The starting design was a 93-residue minibinder that laid its strands and nearby loops against a helix-and-loop surface of a eukaryotic N6-adenine methyltransferase.

Target: MIQQRSMFADGFVERHDLEQYFWTEKTVSNLIHAIESYTNLLCIATPSLAHALHEEGREEALYDIDTRFSYLPKFRYYDLLNPEDVSEEFRIVVFDPPFFYIPMHKVFEAVCKVVSYNFNTKIMIAFLRREQNELFQYFRAFNIKPTNFLLEYATVSPNKWRNYCLYSNVDLPGIKRLNK

Starting binder: SVLTMFLSELSPKRQEIVREALRRTLRKGITDVDEIVKALSEQGTKASAQPNEGDDGKQVLLIVVKFPDSPDTIIVVVEVDEEELEDIASEVQ

Modelled complex:
């Protein structure tokens, strides 16, 4: 049973060939609560969050390779295999990288470029818990930690949600870094 | 590409370039890492200071450097305390 209503109710089908999976409405609502006091949010490969913010009247940037989201006013086509520098300044980044297809050094390069090498930028990255040591190796400059935030993927069985973790360099409302 | 390297992992020539940039800020009497970051930024060099949780007073500077003979961007990690800042400020090279 699908719990994420806004994306599927609006007719979007997940592109699993792009490693694209949408979050549940509950996860999106909890993320919006965590970031609601900030401006200049960048969504990288997180269209379910960008879409929900748009439906609430809040236009934030979405960088994605999937041009179905070009209806969003601040959508930018962004190829993680060829990351580019940006001129915009973002205060917080929420990223759900396609990490089977995109090598970690490209994921890291993309984040560095979108934040203009400001390592104090608030970042939140979804990733596989089992592979988190590789993430920590590349993202040492950002000092990210695993968090207590539960990522719920709408088409992934609930017993598998624990395979994923949200990593961040900051505590936010409802999101707390774990001391490890 | 983007690489992260500790200062000690750079070639001696590259280490000296980074140490000279830091030395210039220290000669101006700047020893606070947030002021060092500001001074580097005014010179056109991107840098960040991160708290060094749990370590005995050391702070971490991240200095973004693009050396003239390389297309790579290198994030240089510099761990600093008062002794290390004094060593950099010295003219003993």
């Amino acid at each position: 049973m699908i719990q994420q209503r806004s994306m599927f109710a609006d007719g979007f089908v997940e592109r699993h060939d792009l490693e694209q999976y949408f979050w549940t409405e509950k996860t999106v609502s909890n993320l919006i609560h965590a970031i609601e006091s900030y401006t200049n949010l960048l969504c990288i490969a997180t269209p379910s969050l960008a879409h929900a913010l748009h439906e609430e009247g809040r236009e934030e940037a979405l960088y994605d390779i999937d041009t179905r989201f070009s209806y969003l006013p601040k959508f930018r086509y962004y190829d993680l295999l060829n990351p580019e520098d940006v001129s915009e300044e973002f205060r917080i980044v929420v990223f759900d990288p396609p990490f089977f297809y995109i090598p970690m050094h490209k994921v890291f390069e993309a984040v560095c470029k979108v934040v203009s090498y400001n390592f104090n930028t608030k970042i939140m990255i979804a990733f596989l818990r089992r592979e988190q040591n590789e993430l920590f190796q590349y993202f040492r400059a950002f000092n990210i930690k695993p968090t207590n935030f539960l990522l719920e993927y709408a088409t992934v069985s609930p017993n598998k949600w624990r395979n994923y973790c949200l990593y961040s360099n900051v505590d936010l409302p409802g999101i707390k870094r774990l001391n490890k | 590409s983007v690489l992260t390297m500790f200062l000690s992992e750079l070639s001696p020539k590259r280490q000296e370039i980074v140490r000279e940039a830091l030395r210039r800020t220290l000669r101006k009497g700047i020893t606070d890492v947030d002021e060092i970051v500001k001074a580097l930024s005014e010179q056109g060099t991107k840098a960040s200071a991160q708290p060094n949780e749990g370590d005995d007073g050391k702070q971490v500077l991240l200095i973004v450097v693009k050396f003239p003979d390389s297309p790579d961007t290198i994030i240089v990690v510099v761990e600093v305390d008062e002794e290390e800042l004094e060593d950099i400020a010295s003219e003993v090279q």

Every structure and outcome here was computed, and none was measured. Binder residues Val2, Leu62, Val64, Thr73 and Ile75 covered a patch built around target Phe108, Tyr117 and Phe119. Binder Lys46 and Gln50 hydrogen-bonded to the target backbone at Ser116 and Ala141, respectively. Each step began from the reference, the best design so far, and only improvements were kept.

The first step combined Ser1Ala, Lys46Tyr, Val64Trp and Ile75Thr. Ser1 had grazed target Glu109 and Lys46 had bonded to Ser116, while Val64 and Ile75 covered the aromatic patch. This set was flagged as probably far looser than the reference, and no reliable pose emerged. A bulky tryptophan and a polar threonine may have spoiled the hydrophobic fit, though neither was tried alone.

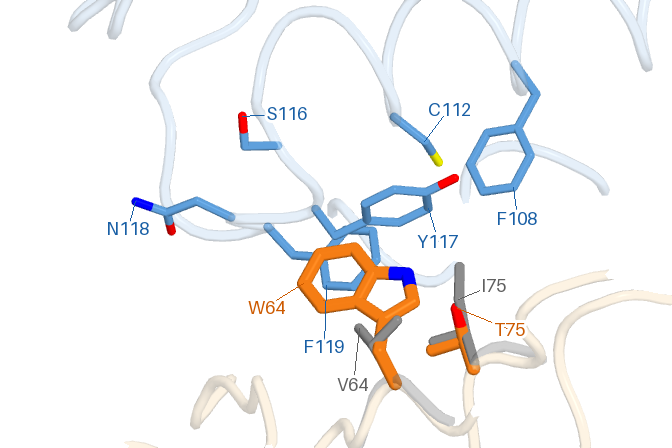
Val64Trp and Ile75Thr laid onto the earlier pose, with old side chains gray, new ones orange, and target residues including Phe108, Tyr117 and Phe119 blue. Here and below, any dashes link polar atoms that lie close in one sampled model; the description keeps to bonds found in a majority of the models.

Next came Phe6Tyr, Thr45Val, Thr73Ile and Val77Ile. Only Thr73 had had a steady partner, target Tyr117. Predicted association was on par with the reference. Ile73 still lay against Tyr117, Tyr6 brushed target Arg140, and the other two made no lasting contact, so the interface had hardly altered.

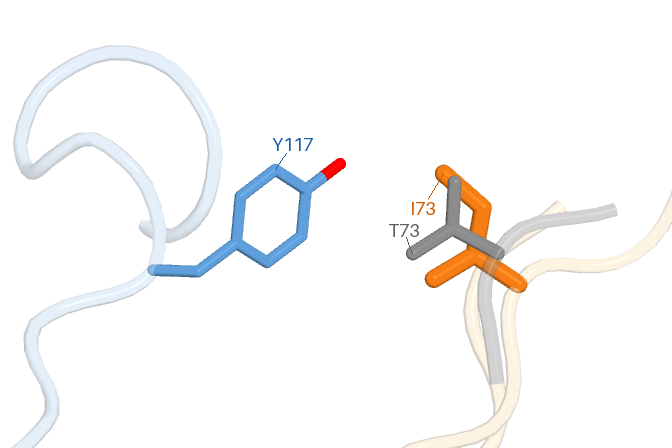
Thr73Ile beside target Tyr117.

Gly54Asp and Val60Arg replaced a loop residue and a third-strand residue, neither in steady contact. The pair appeared beneficial to predicted binding and was kept. Arg60 just reached target Arg140 and Asn143, while Asp54 found no partner. Binder Ser48 gained packing and a backbone hydrogen bond at target Phe119, and Lys46 traded its Ser116 bond for contact with target Tyr117. That rearrangement may explain the gain, which cannot be assigned to either change.

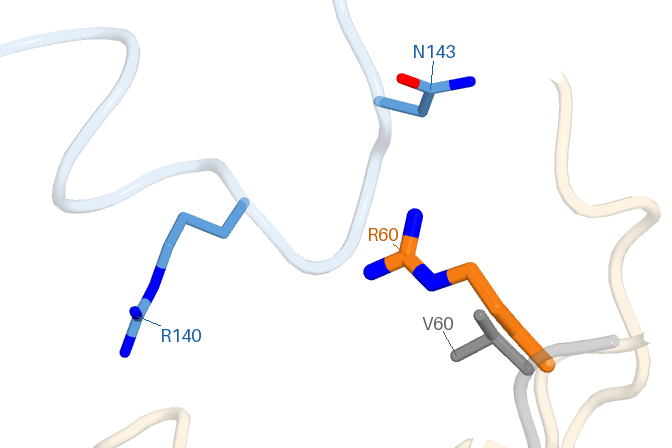
Val60Arg with target Arg140 and Asn143.

Val77Ile was then tried alone, at a fourth-strand position with no steady contact. Binding was predicted to improve, and this became the reference. Ile77 made no steady contact either, so the contacts explain neither the gain nor its absence in the earlier combination.

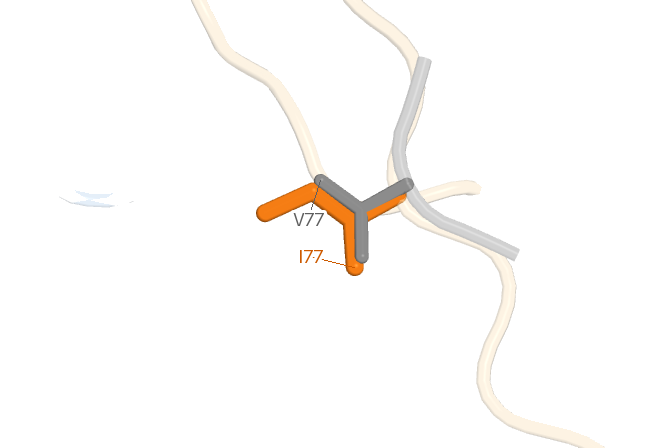
Val77Ile, with no target residue near enough to draw.

The next step made Phe6Tyr, Glu53Asp, Leu62Lys and Thr73Gly. Leu62 had rested on target Phe119 and Ala141. The others had touched the target lightly: Phe6 at Arg140, Glu53 at Asn143, Lys145 and Arg177, and Thr73 at Tyr117. The computed effect was to reduce binding greatly, leaving no trustworthy pose. Placing a charge on the hydrophobic patch is a plausible cause, although glycine could also have weakened the fourth strand.

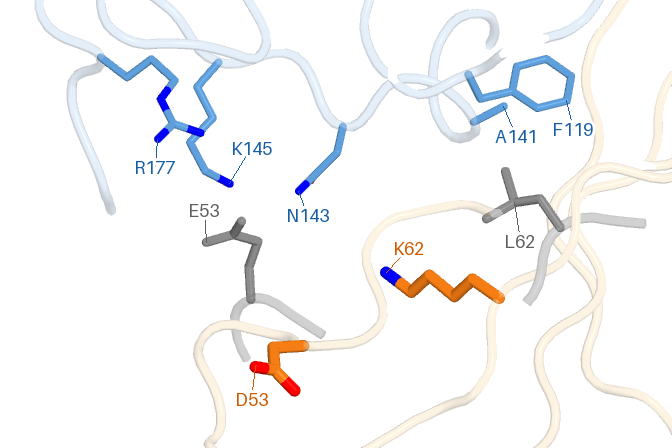
Leu62Lys and Glu53Asp laid onto the earlier pose, with target Phe119, Ala141, Asn143, Lys145 and Arg177.

Glu53Lys reversed a loop charge that had skimmed target Asn143, Lys145 and Arg177. The modelled binder performed like the reference. Lys53 made a backbone hydrogen bond to Asn143, binder Val2 and Gln50 engaged target Tyr117, and Thr4 met target Arg140. However, binder Lys46 and Ser48 lost their holds, so gains and losses perhaps cancelled.

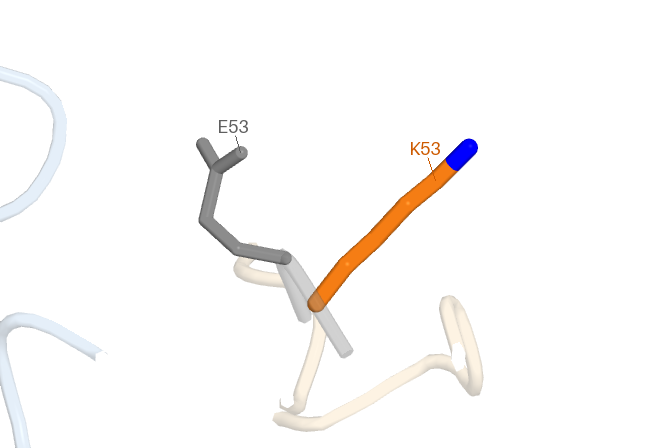
Glu53Lys, with the old binder laid onto the new pose and no target residue near enough to draw.

Ser48Trp and Arg60Trp replaced two strand residues that by now bonded to the target backbone, at Phe119 and Arg140. The prediction flagged this pair as probably looser than the reference. Trp48 only grazed target Tyr117, and Trp60 target Arg140 and Asn143. Binder Ala49 and Gln50 also lost hydrogen bonds, and new contacts elsewhere apparently did not compensate. Bulk seemed a poor substitute for these polar links.

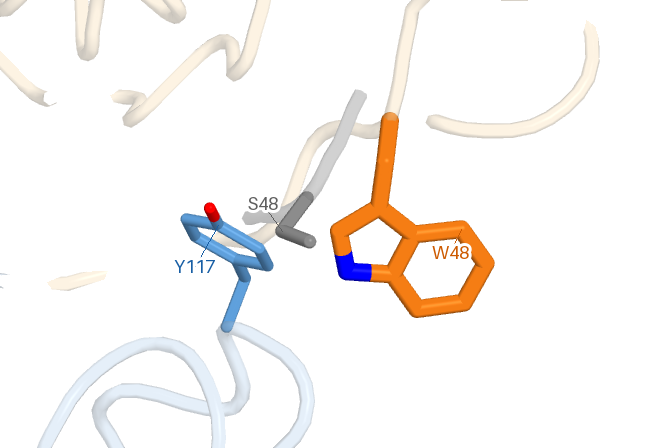
Ser48Trp near target Tyr117, with the old binder laid onto the new pose.

Thr4Glu altered a first-strand residue that had a backbone hydrogen bond to target Arg140. Computed association was strongly disfavored relative to the reference, and the binder could not be placed with confidence. The carboxylate may have been poorly accommodated near target Phe108 and Tyr138, despite the neighboring arginine.

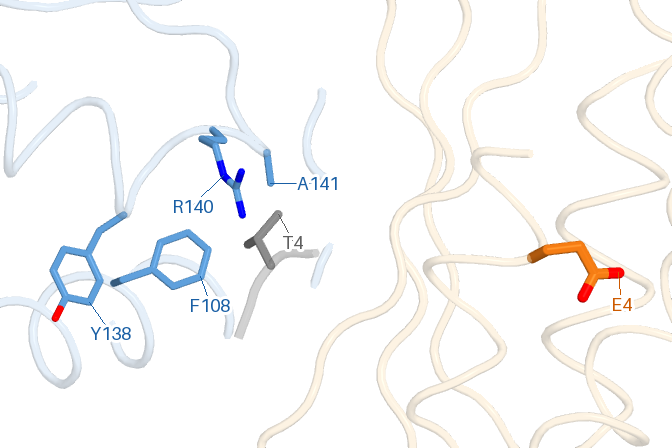
Thr4Glu laid onto the earlier pose, with target Phe108, Tyr138, Arg140 and Ala141.

Ser48Ala removed the hydroxyl from a residue that had leaned on target Phe119 and bonded to its backbone. The change appeared detrimental to predicted binding. Ala48 kept only slight contact with target Phe119 and Asn120. Because this change stood alone, it suggests that the hydrogen bond mattered and small size was not enough.

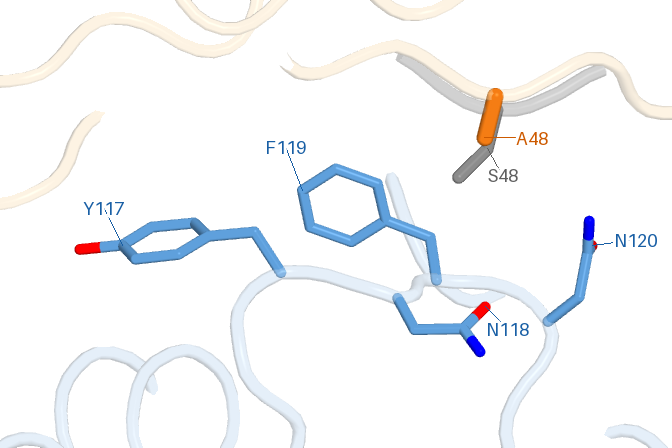
Ser48Ala with target Tyr117, Asn118, Phe119 and Asn120.

Val2Ile, Ile17Val, Arg60Val and Val76Ile came together. Val2 had sat against target Phe108 and Glu109, Arg60 had bonded to the target backbone at Arg140, and the other two had no steady contact. Binding was predicted to deteriorate. Ile2 additionally reached target Cys112 and Tyr117, but the pose shifted, Val60 lost touch, and binder Lys46 and Ser48 gave up their contacts. The lost hydrogen bonds probably outweighed the extra packing.

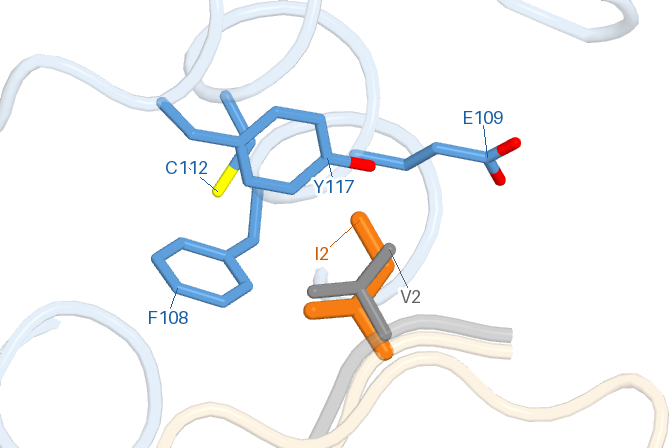
Val2Ile with target Phe108, Glu109, Cys112 and Tyr117.

Thr73Arg lengthened a fourth-strand residue that now only brushed target Tyr117. It did essentially nothing to computed binding. Arg73 lay against Tyr117, hydrogen-bonded to it and formed a salt bridge with target Asp85. It also approached target Lys113, whose like charge may have offset those gains.

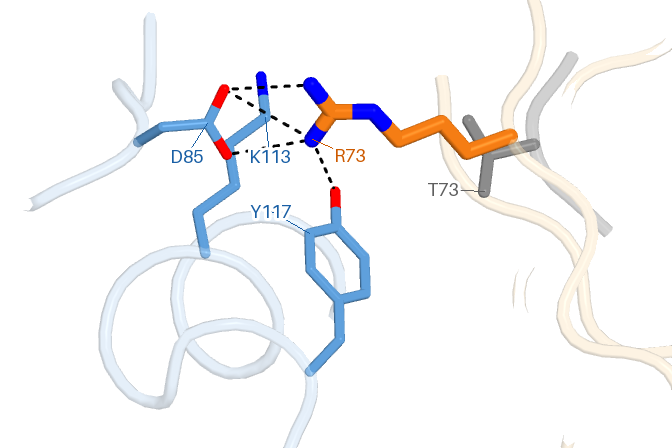
Thr73Arg with target Asp85, Lys113 and Tyr117.

Another step joined Lys46Glu, Ala49Leu, Leu62Ile and Ile75Leu. On the target, Lys46 had contacted Tyr117, Ala49 had bonded to Asn120, Leu62 had covered Phe119 and Ala141, and Ile75 had covered Phe108 and Phe119. The modelled binder underperformed the reference by a wide margin. The three aliphatic replacements kept their partners, but Glu46 only skimmed target Ser116 and Tyr117, and binder Ser48 and Val64 lost target Phe119. A weaker grip on that target loop was the likely cost, with no single change identifiable as the cause.

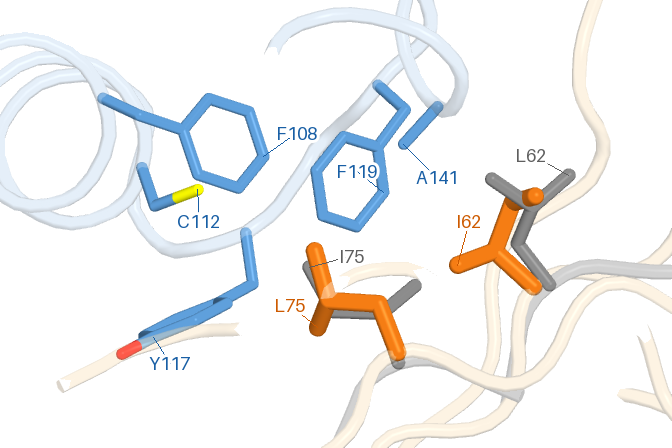
Ile75Leu and Leu62Ile with target Phe108, Cys112, Tyr117, Phe119 and Ala141.

Thr4Pro returned to the residue with a backbone hydrogen bond to target Arg140. It was flagged as probably tighter in the prediction and was carried forward. Pro4 kept the bond and nestled against target Phe108, Tyr138 and Arg140. Binder Val2 gained target Cys112 and Ile75 gained Tyr117, although Val64 lost Phe119. A compact nonpolar ring seemed to suit this aromatic corner, which would also fit the result with glutamate.

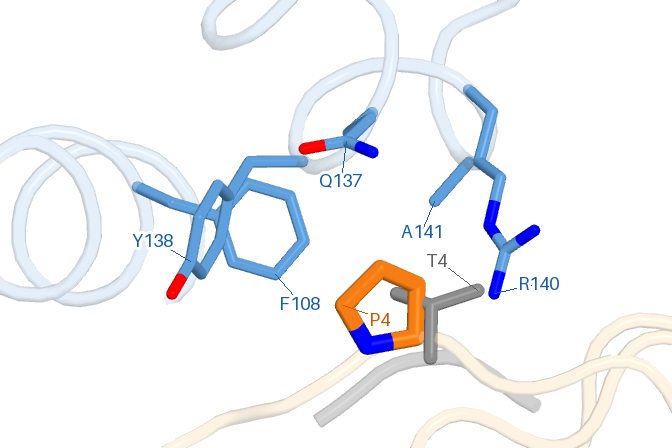
Thr4Pro with target Phe108, Gln137, Tyr138, Arg140 and Ala141.

Ser48Asp and Ile75Ser changed two residues that had lain against target Phe119, with Ile75 also reaching Tyr117. Predicted association was heavily disfavored, and no dependable pose was found. Adding a charge beside that ring while stripping its hydrophobic cover was probably costly, though the two effects cannot be separated.

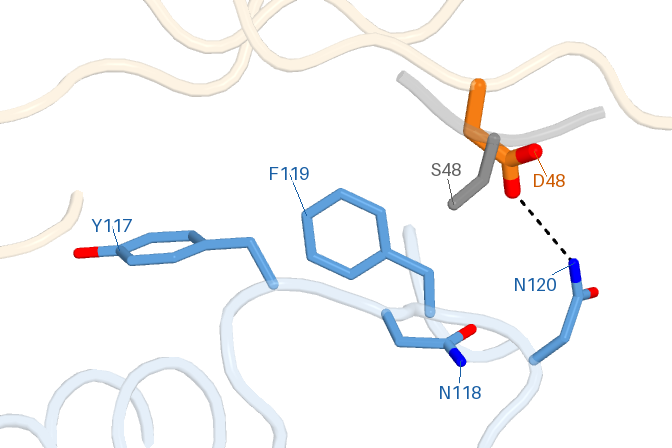
Ser48Asp with target Tyr117, Asn118, Phe119 and Asn120.

Met5Phe, Phe6Tyr, Leu62Val and Ile75Val followed. Met5 had grazed target Arg140 and Phe6 had rested on it, while Leu62 covered target Phe119 and Ala141, and Ile75 target Tyr117 and Phe119. The set appeared beneficial to computed binding and was kept. Phe5, Tyr6 and Val62 retained their partners, and Val75 met target Phe108 and Phe119. Binder Ile77 now settled on target Arg140 and Ala141 and Val2 reached Tyr117, although Pro4 lost its packing on Arg140. The smaller, strand-favoring valines may have let the sheet sit closer, but no change was isolated.

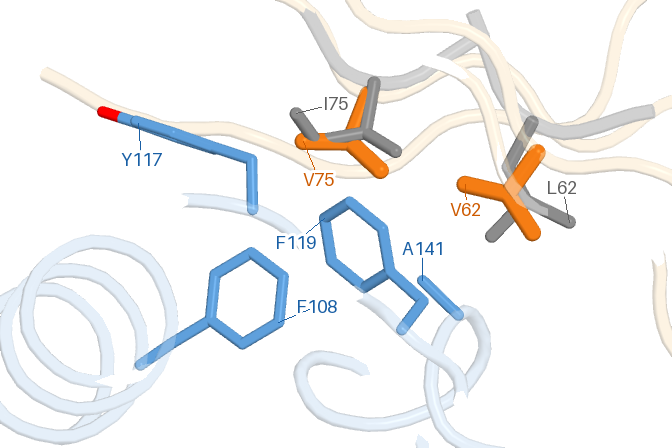
Ile75Val and Leu62Val with target Phe108, Tyr117, Phe119 and Ala141.

That design was the best overall, with a confidently modelled interface and predicted binding far better than at the start. It carried Thr4Pro, Met5Phe, Phe6Tyr, Gly54Asp, Val60Arg, Leu62Val, Ile75Val and Val77Ile.

Final binder: SVLPFYLSELSPKRQEIVREALRRTLRKGITDVDEIVKALSEQGTKASAQPNEDDDGKQRLVIVVKFPDSPDTIVVIVEVDEEELEDIASEVQ

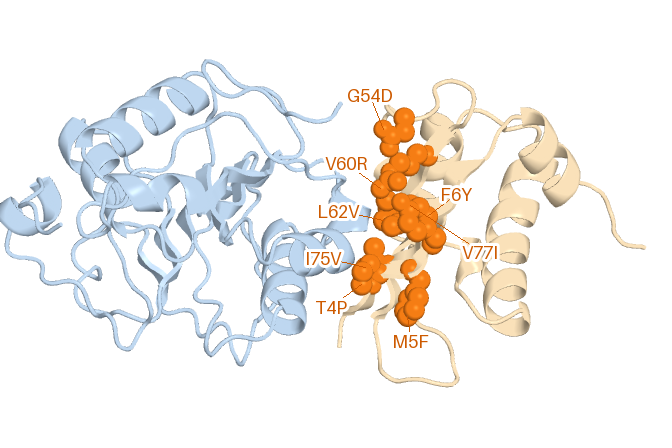
The final complex, with the target pale blue, the binder pale orange, and side chains that differ from the start as orange spheres.

For this target, the predictions favor compact nonpolar side chains at binder positions 2, 62, 64 and 75 over target Phe108, Tyr117 and Phe119, with proline at 4 beside target Tyr138 and isoleucine at 77 against target Arg140 and Ala141. Around that core they favor hydrogen bonds to the target backbone, most clearly from Ser48, with support from Gln50 and Arg60, and they favor keeping Lys46 against target Tyr117. In the final model, binder Glu9, Glu53 and Asp54 paired with target Arg140, Arg177 and Lys145, respectively, although reversing the charge at 53 had earlier made little difference. The predictions argue against glutamate at 4 and against losing the Ser48 hydroxyl. On the weaker evidence of combined changes, they also disfavor acids at 46 or 48, lysine at 62, polar residues at 75, and tryptophan at 48, 60 or 64.